Biochemist: The target is a bacterial HPt domain-containing protein, or possibly one domain of it: MIYGKKSMNKQEIEFQESFLIIQKNYILKLQKQILRINIIKTELKADPPDENLLKELYQLAHSICGSSAMFNLLRISDIACELESLLKAILNSNTKYTNQYSQIVDLINQLNNKLSELEN

The starting design is a minibinder of 89 residues: MNEEDQLEFLILILKVAKKSSDPEELEEKARQEVEKSGDDDSDEFGRVLDIFLARFGPKSFKRAKKSMDDLIDFLEEQLEIAKAAKKAQ

Folding the sequences together gives this model.
């Protein structure tokens, strides 16, 4: 007997439609965060490090790592978490910035590639 | 469930998640919040909760928890935008 049970199809569809709108708005925030990351990338030099830019980049990567996971953007979350971990190691002096500069740039390029896939 | 109700519900669940140690505690406490809605409303919120909780394995919970304040702030901003758009109608 299904008359006494609520329809999961209709309620599920309505929730998923609303969640997709919220996710779209999150992706707009994500685009702004990655735009700022790209600006930081152009300002970073292979040597010397700029500690303030690296701290800002860390904070952005940290935010994207956690928040994008909630919105099922797991590929973006994985890249952001990797960038976060690398920057934490640099800021804690566990690795040298100059050895990791090319990897920082590569991870930022990977973020842009995955964001471009969402926009299409 | 309209956009404002969904946003208010998600904000409530994230606040519970912020205070929860693991996904099992989140589910227990979130279901208690759903039961406060009464029988008819609790069934609708219960199904939405089930869908939302399906997203949270231990790895996703740990990641989301580090950014919980950012997520709550984002959703509260979206709620304010939704309320302002309705008032402007």
């Amino acid at each position: 007997m299904i008359y006494g049970k609520k329809s999961m199809n209709k309620q599920e569809i309505e929730f998923q439609e609303s969640f997709l709108i919220i996710q779209k708005n999150y992706i707009l925030k994500l685009q702004k965060q990655i735009l700022r990351i790209n600006i930081i990338k152009t300002e970073l030099k292979a040597d010397p490090p700029d500690e303030n830019l690296l701290k800002e980049l860390y904070q952005l990567a940290h935010s994207i790592c956690g928040s994008s996971a909630m919105f099922n953007l797991l590929r973006i979350s994985d890249i952001a978490c990797e960038l976060e971990s690398l920057l934490k190691a640099i800021l804690n002096s566990n690795t040298k910035y100059t050895n990791q500069y090319s990897q920082i740039v590569d991870l930022i390029n990977q973020l842009n590639n995955k964001l471009s896939e969402l926009e299409n | 469930m309209n956009e404002e109700d969904q946003l208010e519900f998600l904000i409530l669940i994230l606040k519970v998640a912020k205070k929860s140690s693991d996904p099992e505690e989140l589910e227990e406490k979130a279901r208690q919040e759903v039961e406060k809605s009464g029988d008819d409303d609790s069934d609708e919120f219960g199904r939405v909760l089930d869908i939302f909780l399906a997203r949270f394995g231990p790895k996703s919970f740990k990641r989301a928890k580090k950014s919980m304040d950012d997520l709550i702030d984002f959703l509260e901003e979206q709620l304010e935008i939704a309320k302002a758009a309705k008032k402007a109608q």

How does it sit?

Structural biologist: Every structure and outcome here is computed, not measured. The binder's fourth helix runs across the target, from around Asp78 and Cys81, over Gly66, Met70 and Phe71, to Asn25. Its first and third helices cover the target's Phe15, Phe19 and Ile22, and also reach Met70. Each mutant is made from the best design so far, the reference, and compared with it.

Biochemist: Is A64D, in helix 4, likely to harm binding?

Structural biologist: Yes, the predicted harm is large. The binder's Ala64 grazes target Gly66, whereas aspartate brushes target His62. The pose shifts, and other binder residues lose contacts with target Phe15, Ala69 and Met70. Probably a larger, charged group fits poorly this close to the target helix.

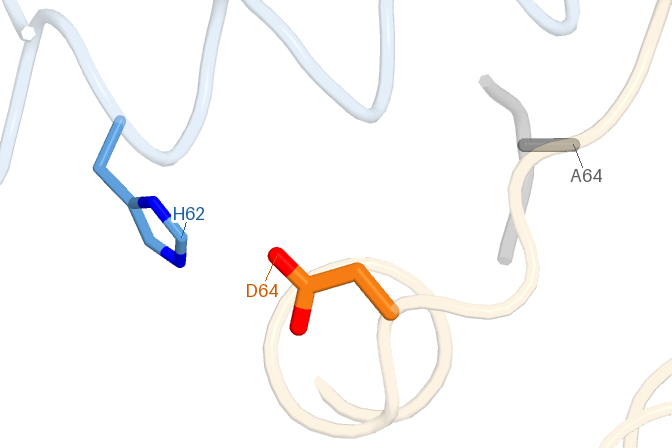
A64D near target His62, with the old binder laid onto the new pose, the old side chain gray, the new one orange and target residues blue. Each close-up shows one of several predicted models, with close polar atoms joined by dashes; the text goes by what most predictions agree on, which may be fewer bonds.

Biochemist: Is the binder worse than the reference after L75S, in the same helix?

Structural biologist: Yes, it is predicted to bind worse. Leucine lightly touches target Ile22, while serine makes no lasting contact, and binder Leu10 comes away from target Phe15. Even a marginal leucine may help support the hydrophobic face.

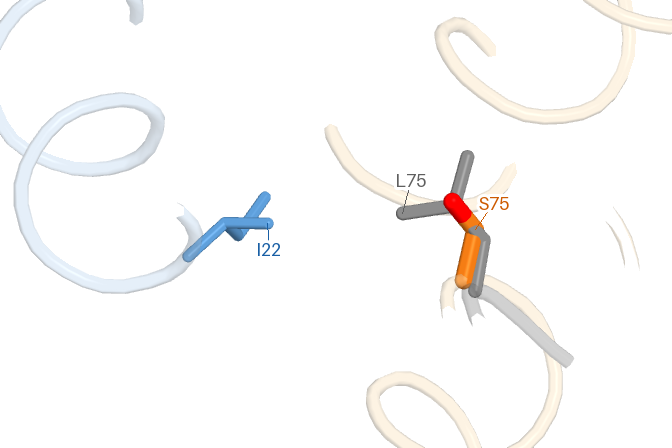
L75S beside target Ile22.

Biochemist: Suppose helix 4 carries R63H. Would that make a poorer binder?

Structural biologist: Yes, a poorer one in the model. Histidine keeps the arginine's packing against target Ala69 and Cys81 and its hydrogen bond to Ser77, but loses the salt bridge to Asp78. The missing charge pair may be the cost, though contacts elsewhere also change.

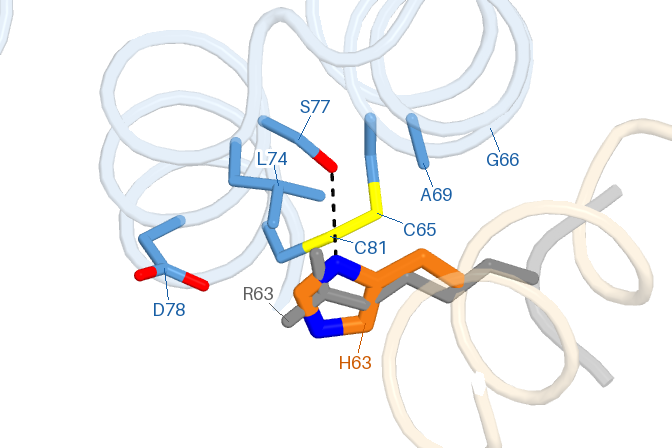
R63H among target Ala69, Ser77, Asp78 and Cys81.

Biochemist: Tell me whether R55Y, in helix 3, affects binding.

Structural biologist: It isn't predicted to. Arginine rests against target Phe19; tyrosine lies against target Phe15 instead, while binder Leu10 loses that partner. It looks like an even trade, and the reference stays.

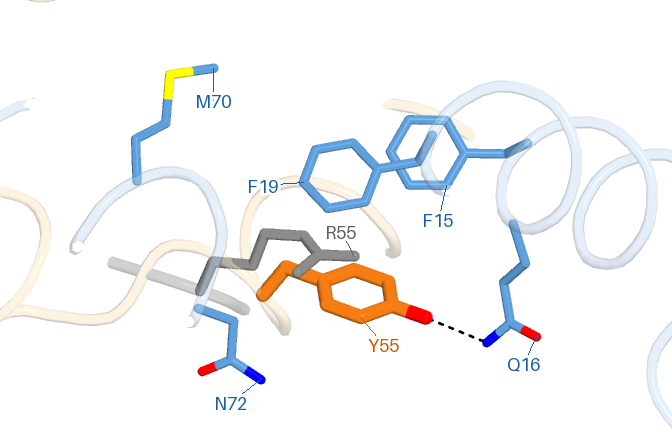
R55Y near target Phe15 and Phe19.

Biochemist: True or false: K59E, in helix 4, changes binding very little.

Structural biologist: True, as modelled. Lysine only skims target Asp78, and glutamate has no steady partner. So loose a contact may explain why reversing the charge is tolerated.

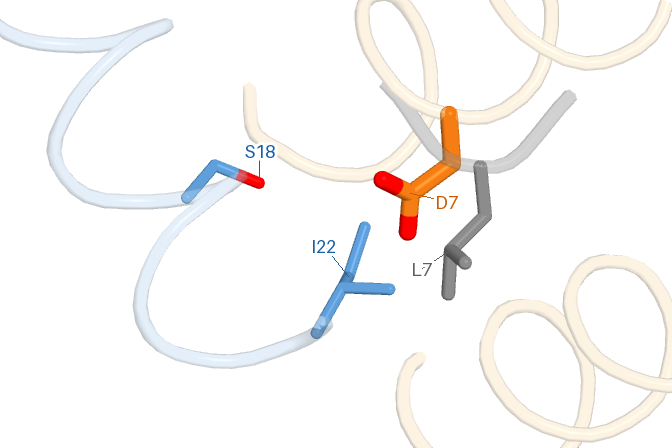
K59E near target Asp78.

Biochemist: Is F74V, farther along that helix, likely to be harmful?

Structural biologist: Yes, predicted binding is far worse. The phenylalanine nestles among target Ile22, Asn25, Tyr26 and Phe71. With valine, the binder cannot be placed reliably, so its contacts are unknown. Presumably a short, branched side chain cannot span the surface that the ring covers.

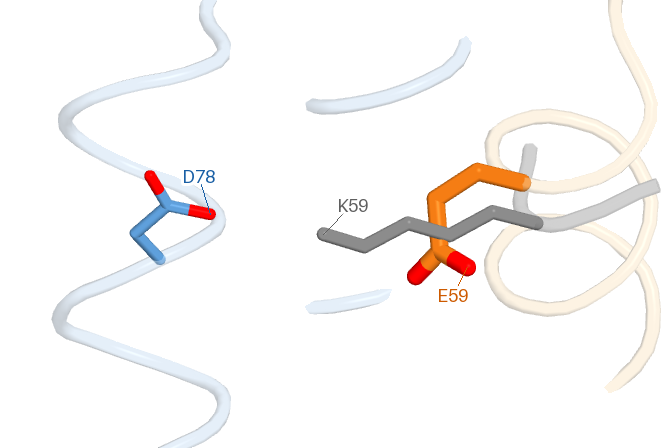
F74V with target Ile22, Asn25, Tyr26 and Phe71.

Biochemist: Does S67R, also in helix 4, leave a worse binder than the reference?

Structural biologist: Yes, a far worse one by prediction. The binder's serine hydrogen-bonds to the backbone of target His62 and sits against Gly66. Arginine keeps both interactions, engages His62 further and adds a salt bridge to target Glu84. Those contacts don't explain the loss, though fitting a bulky residue between close helices may be costly.

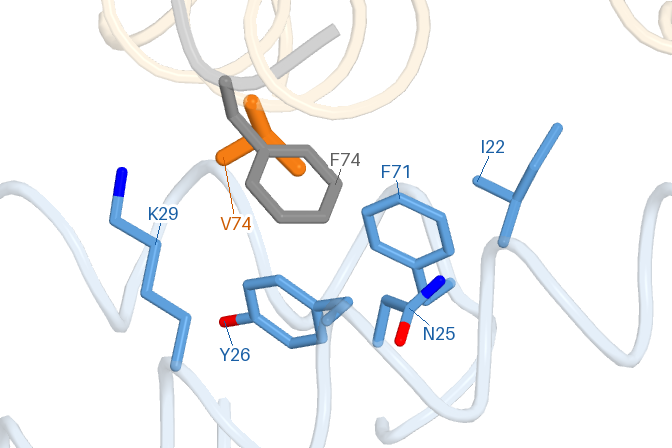
S67R with target His62, Gly66 and Glu84.

Biochemist: Suppose we return to binder Lys59 with K59H. Would binding be poorer?

Structural biologist: No, it is expected to be about as good. Histidine, like lysine, just brushes target Asp78. Together with the glutamate mutant, this suggests a permissive position.

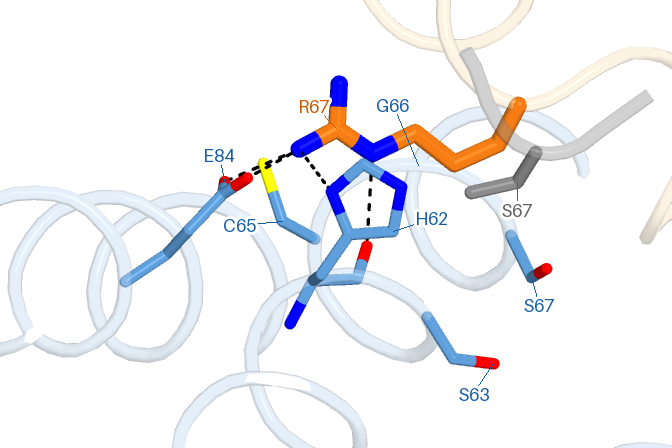
""



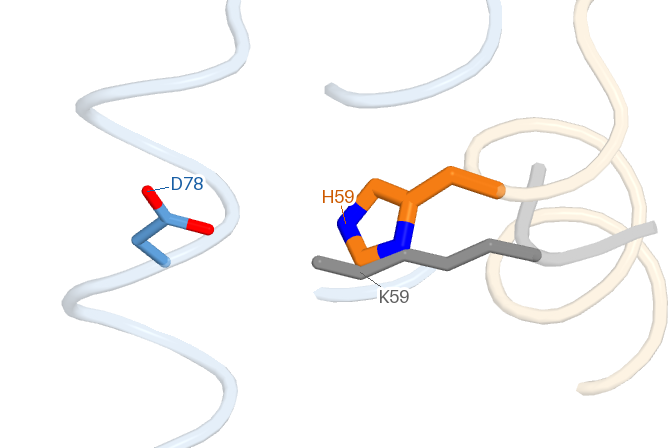
K59H near target Asp78.

Biochemist: Does K66H, in helix 4, affect binding?

Structural biologist: Not appreciably, in the prediction. Lysine lies against target His62 and forms a salt bridge with Glu84. Histidine hydrogen-bonds to both and also touches target Cys65, which plausibly makes up for the lost charge pair.

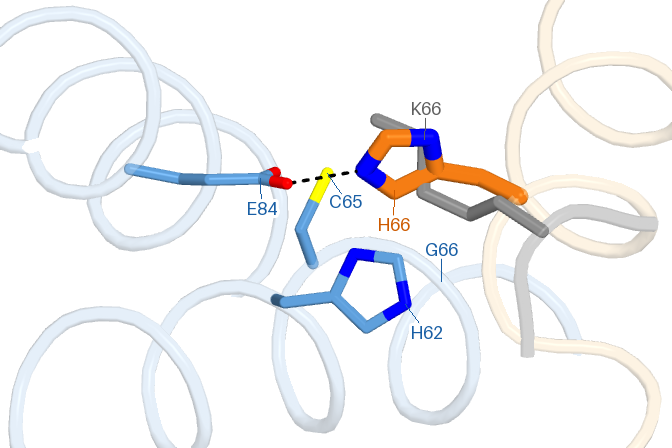
K66H with target His62, Cys65 and Glu84.

Biochemist: True or false: S67G makes little difference to binding.

Structural biologist: False; predicted binding deteriorates. Glycine loses the serine's hydrogen bond to the target His62 backbone and scarcely reaches the target. It also tends to destabilize helices. With arginine faring badly too, this site seems to suit a small polar side chain.

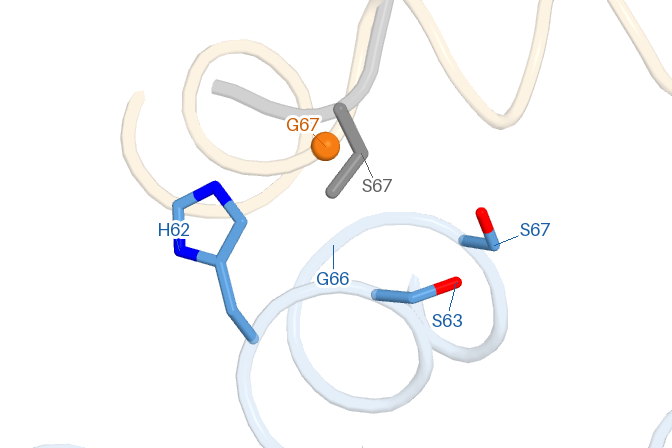
S67G opposite target His62, Gly66 and Ser67.

Biochemist: Is L71I, in helix 4, likely to hurt?

Structural biologist: No, it is predicted to help, and this mutant becomes the reference. Both isomers pack against target Ser67, Met70 and Phe71, but binder Leu75 now reaches Phe71 too. Branching nearer the backbone may let this hydrophobic cluster fit more snugly.

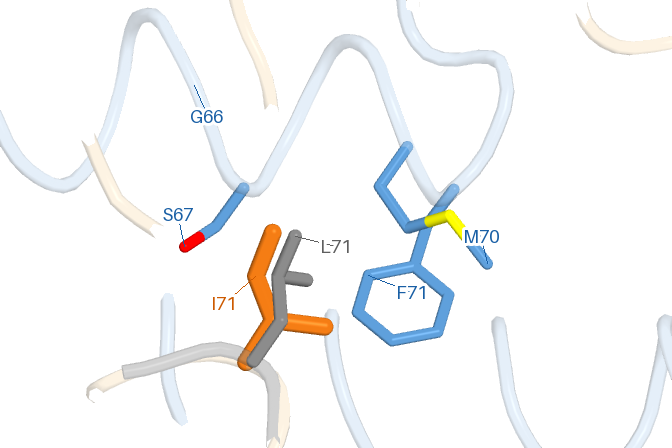
L71I against target Ser67, Met70 and Phe71.

Biochemist: Is the binder worse than that reference after F52A, in helix 3?

Structural biologist: Yes, its computed binding is weaker. In this reference, the phenylalanine touches both target Phe15 and Met70. Alanine keeps only Phe15, apparently too short to link the two hydrophobic patches.

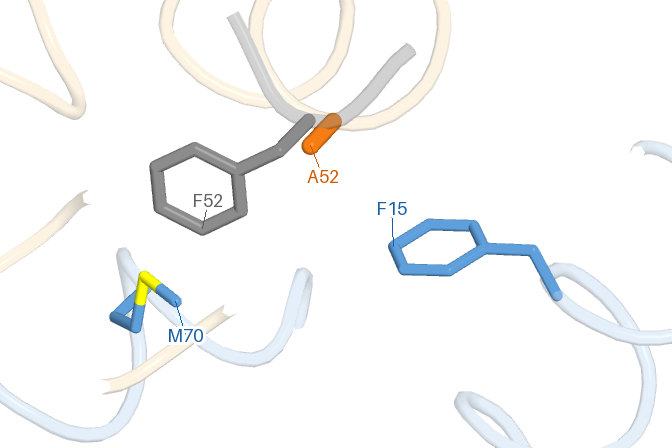
F52A with target Phe15 and Met70.

Biochemist: Suppose E44W is present in helix 3. Would the binder be poorer?

Structural biologist: No, about as good, by prediction. Glutamate grazes target Gln11, tryptophan settles against it, and binder Phe9 gains contact with target Phe15. Extra bulk at this polar edge seems to add little, and the substitution isn't kept.

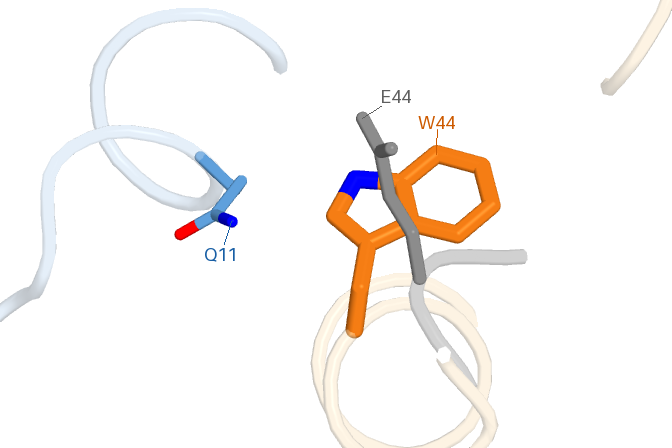
E44W beside target Gln11.

Biochemist: Tell me whether Q78T, in helix 4, affects binding.

Structural biologist: It seems to: modelled binding weakens. Glutamine lies against target Asn25 and hydrogen-bonds to it, whereas threonine hardly touches it. Threonine is polar too, but probably lacks the reach.

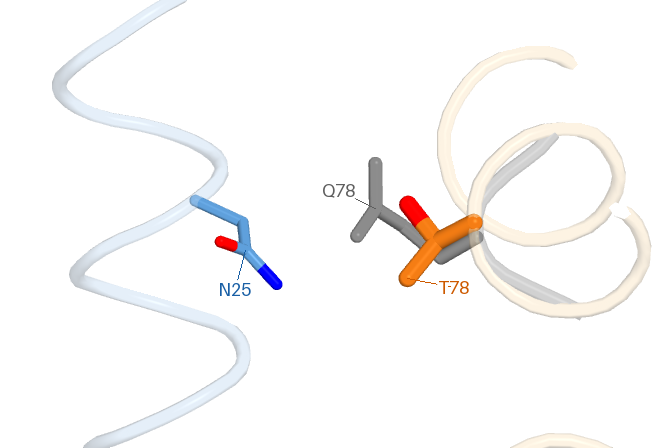
Q78T beside target Asn25.

Biochemist: True or false: D70M, in the same helix, changes binding very little.

Structural biologist: True, as computed. The aspartate's hydrogen bond to target Ser63 gives way to methionine packing on that serine, and binder Arg63 adds packing against target Ser77 and Asp78. The gains and loss may cancel.

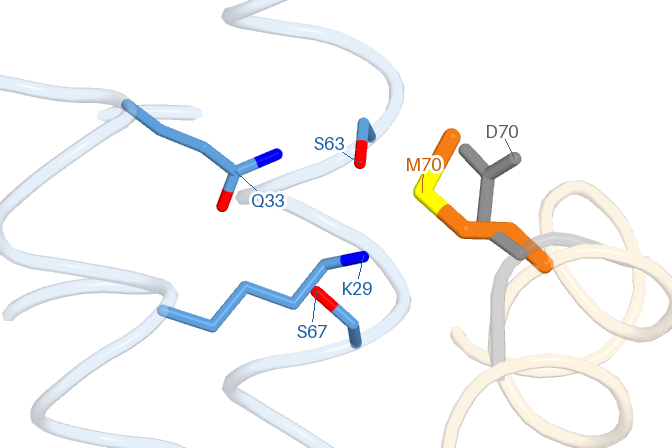
D70M near target Lys29, Ser63 and Ser67.

Biochemist: Is F52P likely to be harmful?

Structural biologist: Yes, the model expects harm. Like alanine, proline keeps the contact with target Phe15 but loses Met70. It may also strain helix 3, though the missing ring could account for both mutants.

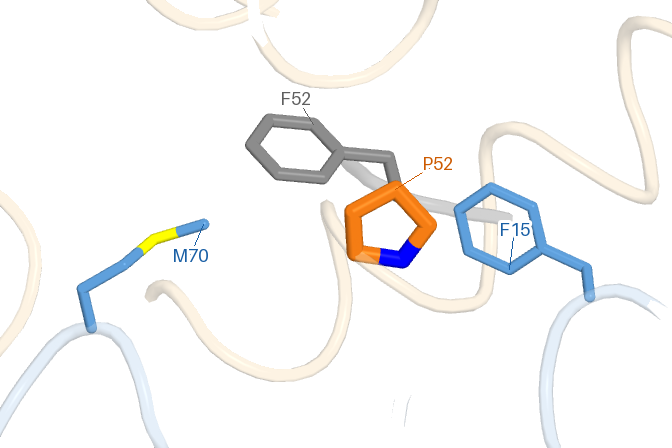
F52P with target Phe15 and Met70.

Biochemist: Does R63P make a worse binder than the reference?

Structural biologist: Yes, predicted binding is worse. Proline retains packing against target Cys65 and Ala69 but gives up Cys81, the Ser77 hydrogen bond and the Asp78 salt bridge. Histidine loses that bridge too, which strengthens the case for a long, positive side chain here.

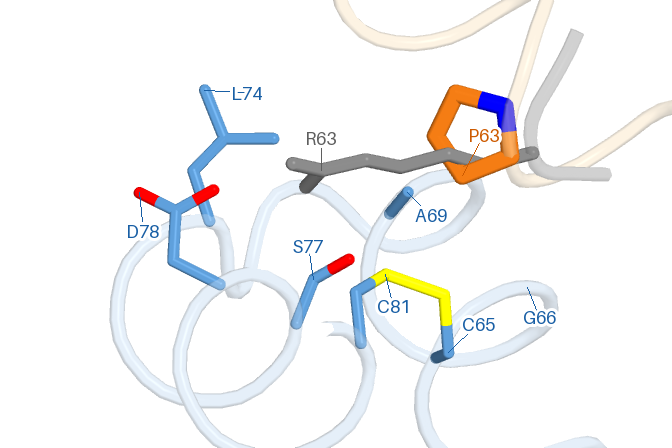
R63P among target Cys65, Ala69, Ser77, Asp78 and Cys81.

Biochemist: Suppose helix 3 carries V48G. Would the binder be poorer?

Structural biologist: No, it is predicted to be better, and the substitution is kept. Valine presses against target Phe15, while glycine hardly meets it. Binder Met1 now packs against Phe15, and binder Gln6 hydrogen-bonds to its backbone and touches target Phe19. Removing the valine may let the binder's N-terminal end settle closer.

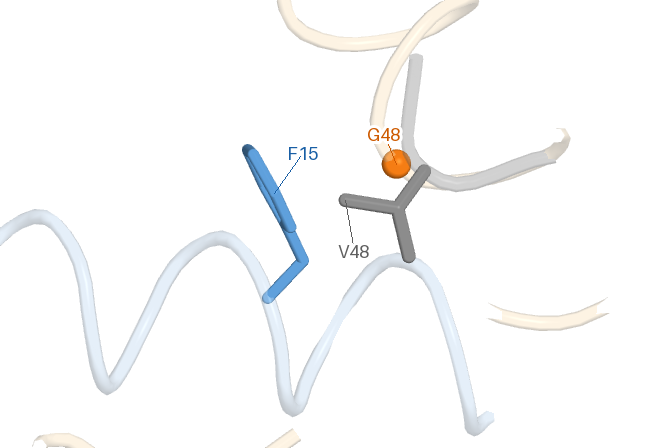
V48G beside target Phe15.

Biochemist: Which design is best overall?

Structural biologist: The one combining L71I and V48G, which has a confidently modelled interface and is predicted to bind far better than the start: MNEEDQLEFLILILKVAKKSSDPEELEEKARQEVEKSGDDDSDEFGRGLDIFLARFGPKSFKRAKKSMDDIIDFLEEQLEIAKAAKKAQ

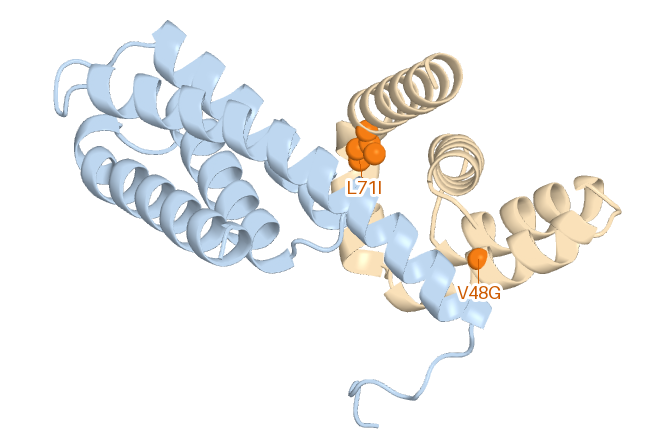
The final complex, with the target pale blue, the binder pale orange and the substitutions V48G and L71I as orange spheres.

Biochemist: So what does this target want from a binder?

Structural biologist: The predictions favor hydrophobic cover for the target's Phe15, Ile22, Met70 and Phe71. On the binder, that means aromatic rings at Phe74 and Phe52, isoleucine at 71, and nonpolar support from Leu7 and Leu75. Glycine is favored over valine at 48, perhaps because it leaves room around target Phe15.

Around that core, they favor polar side chains of suitable length: binder Arg63 reaching target Ser77 and Asp78, binder Ser67 meeting the target His62 backbone, and binder Gln78 reaching target Asn25. Binder positions 44, 55, 59, 66 and 70 tolerate the substitutions tried. The predictions argue against aspartate at 7 or 64, arginine or glycine at 67, and shortening the side chains at 52, 63, 74, 75 or 78.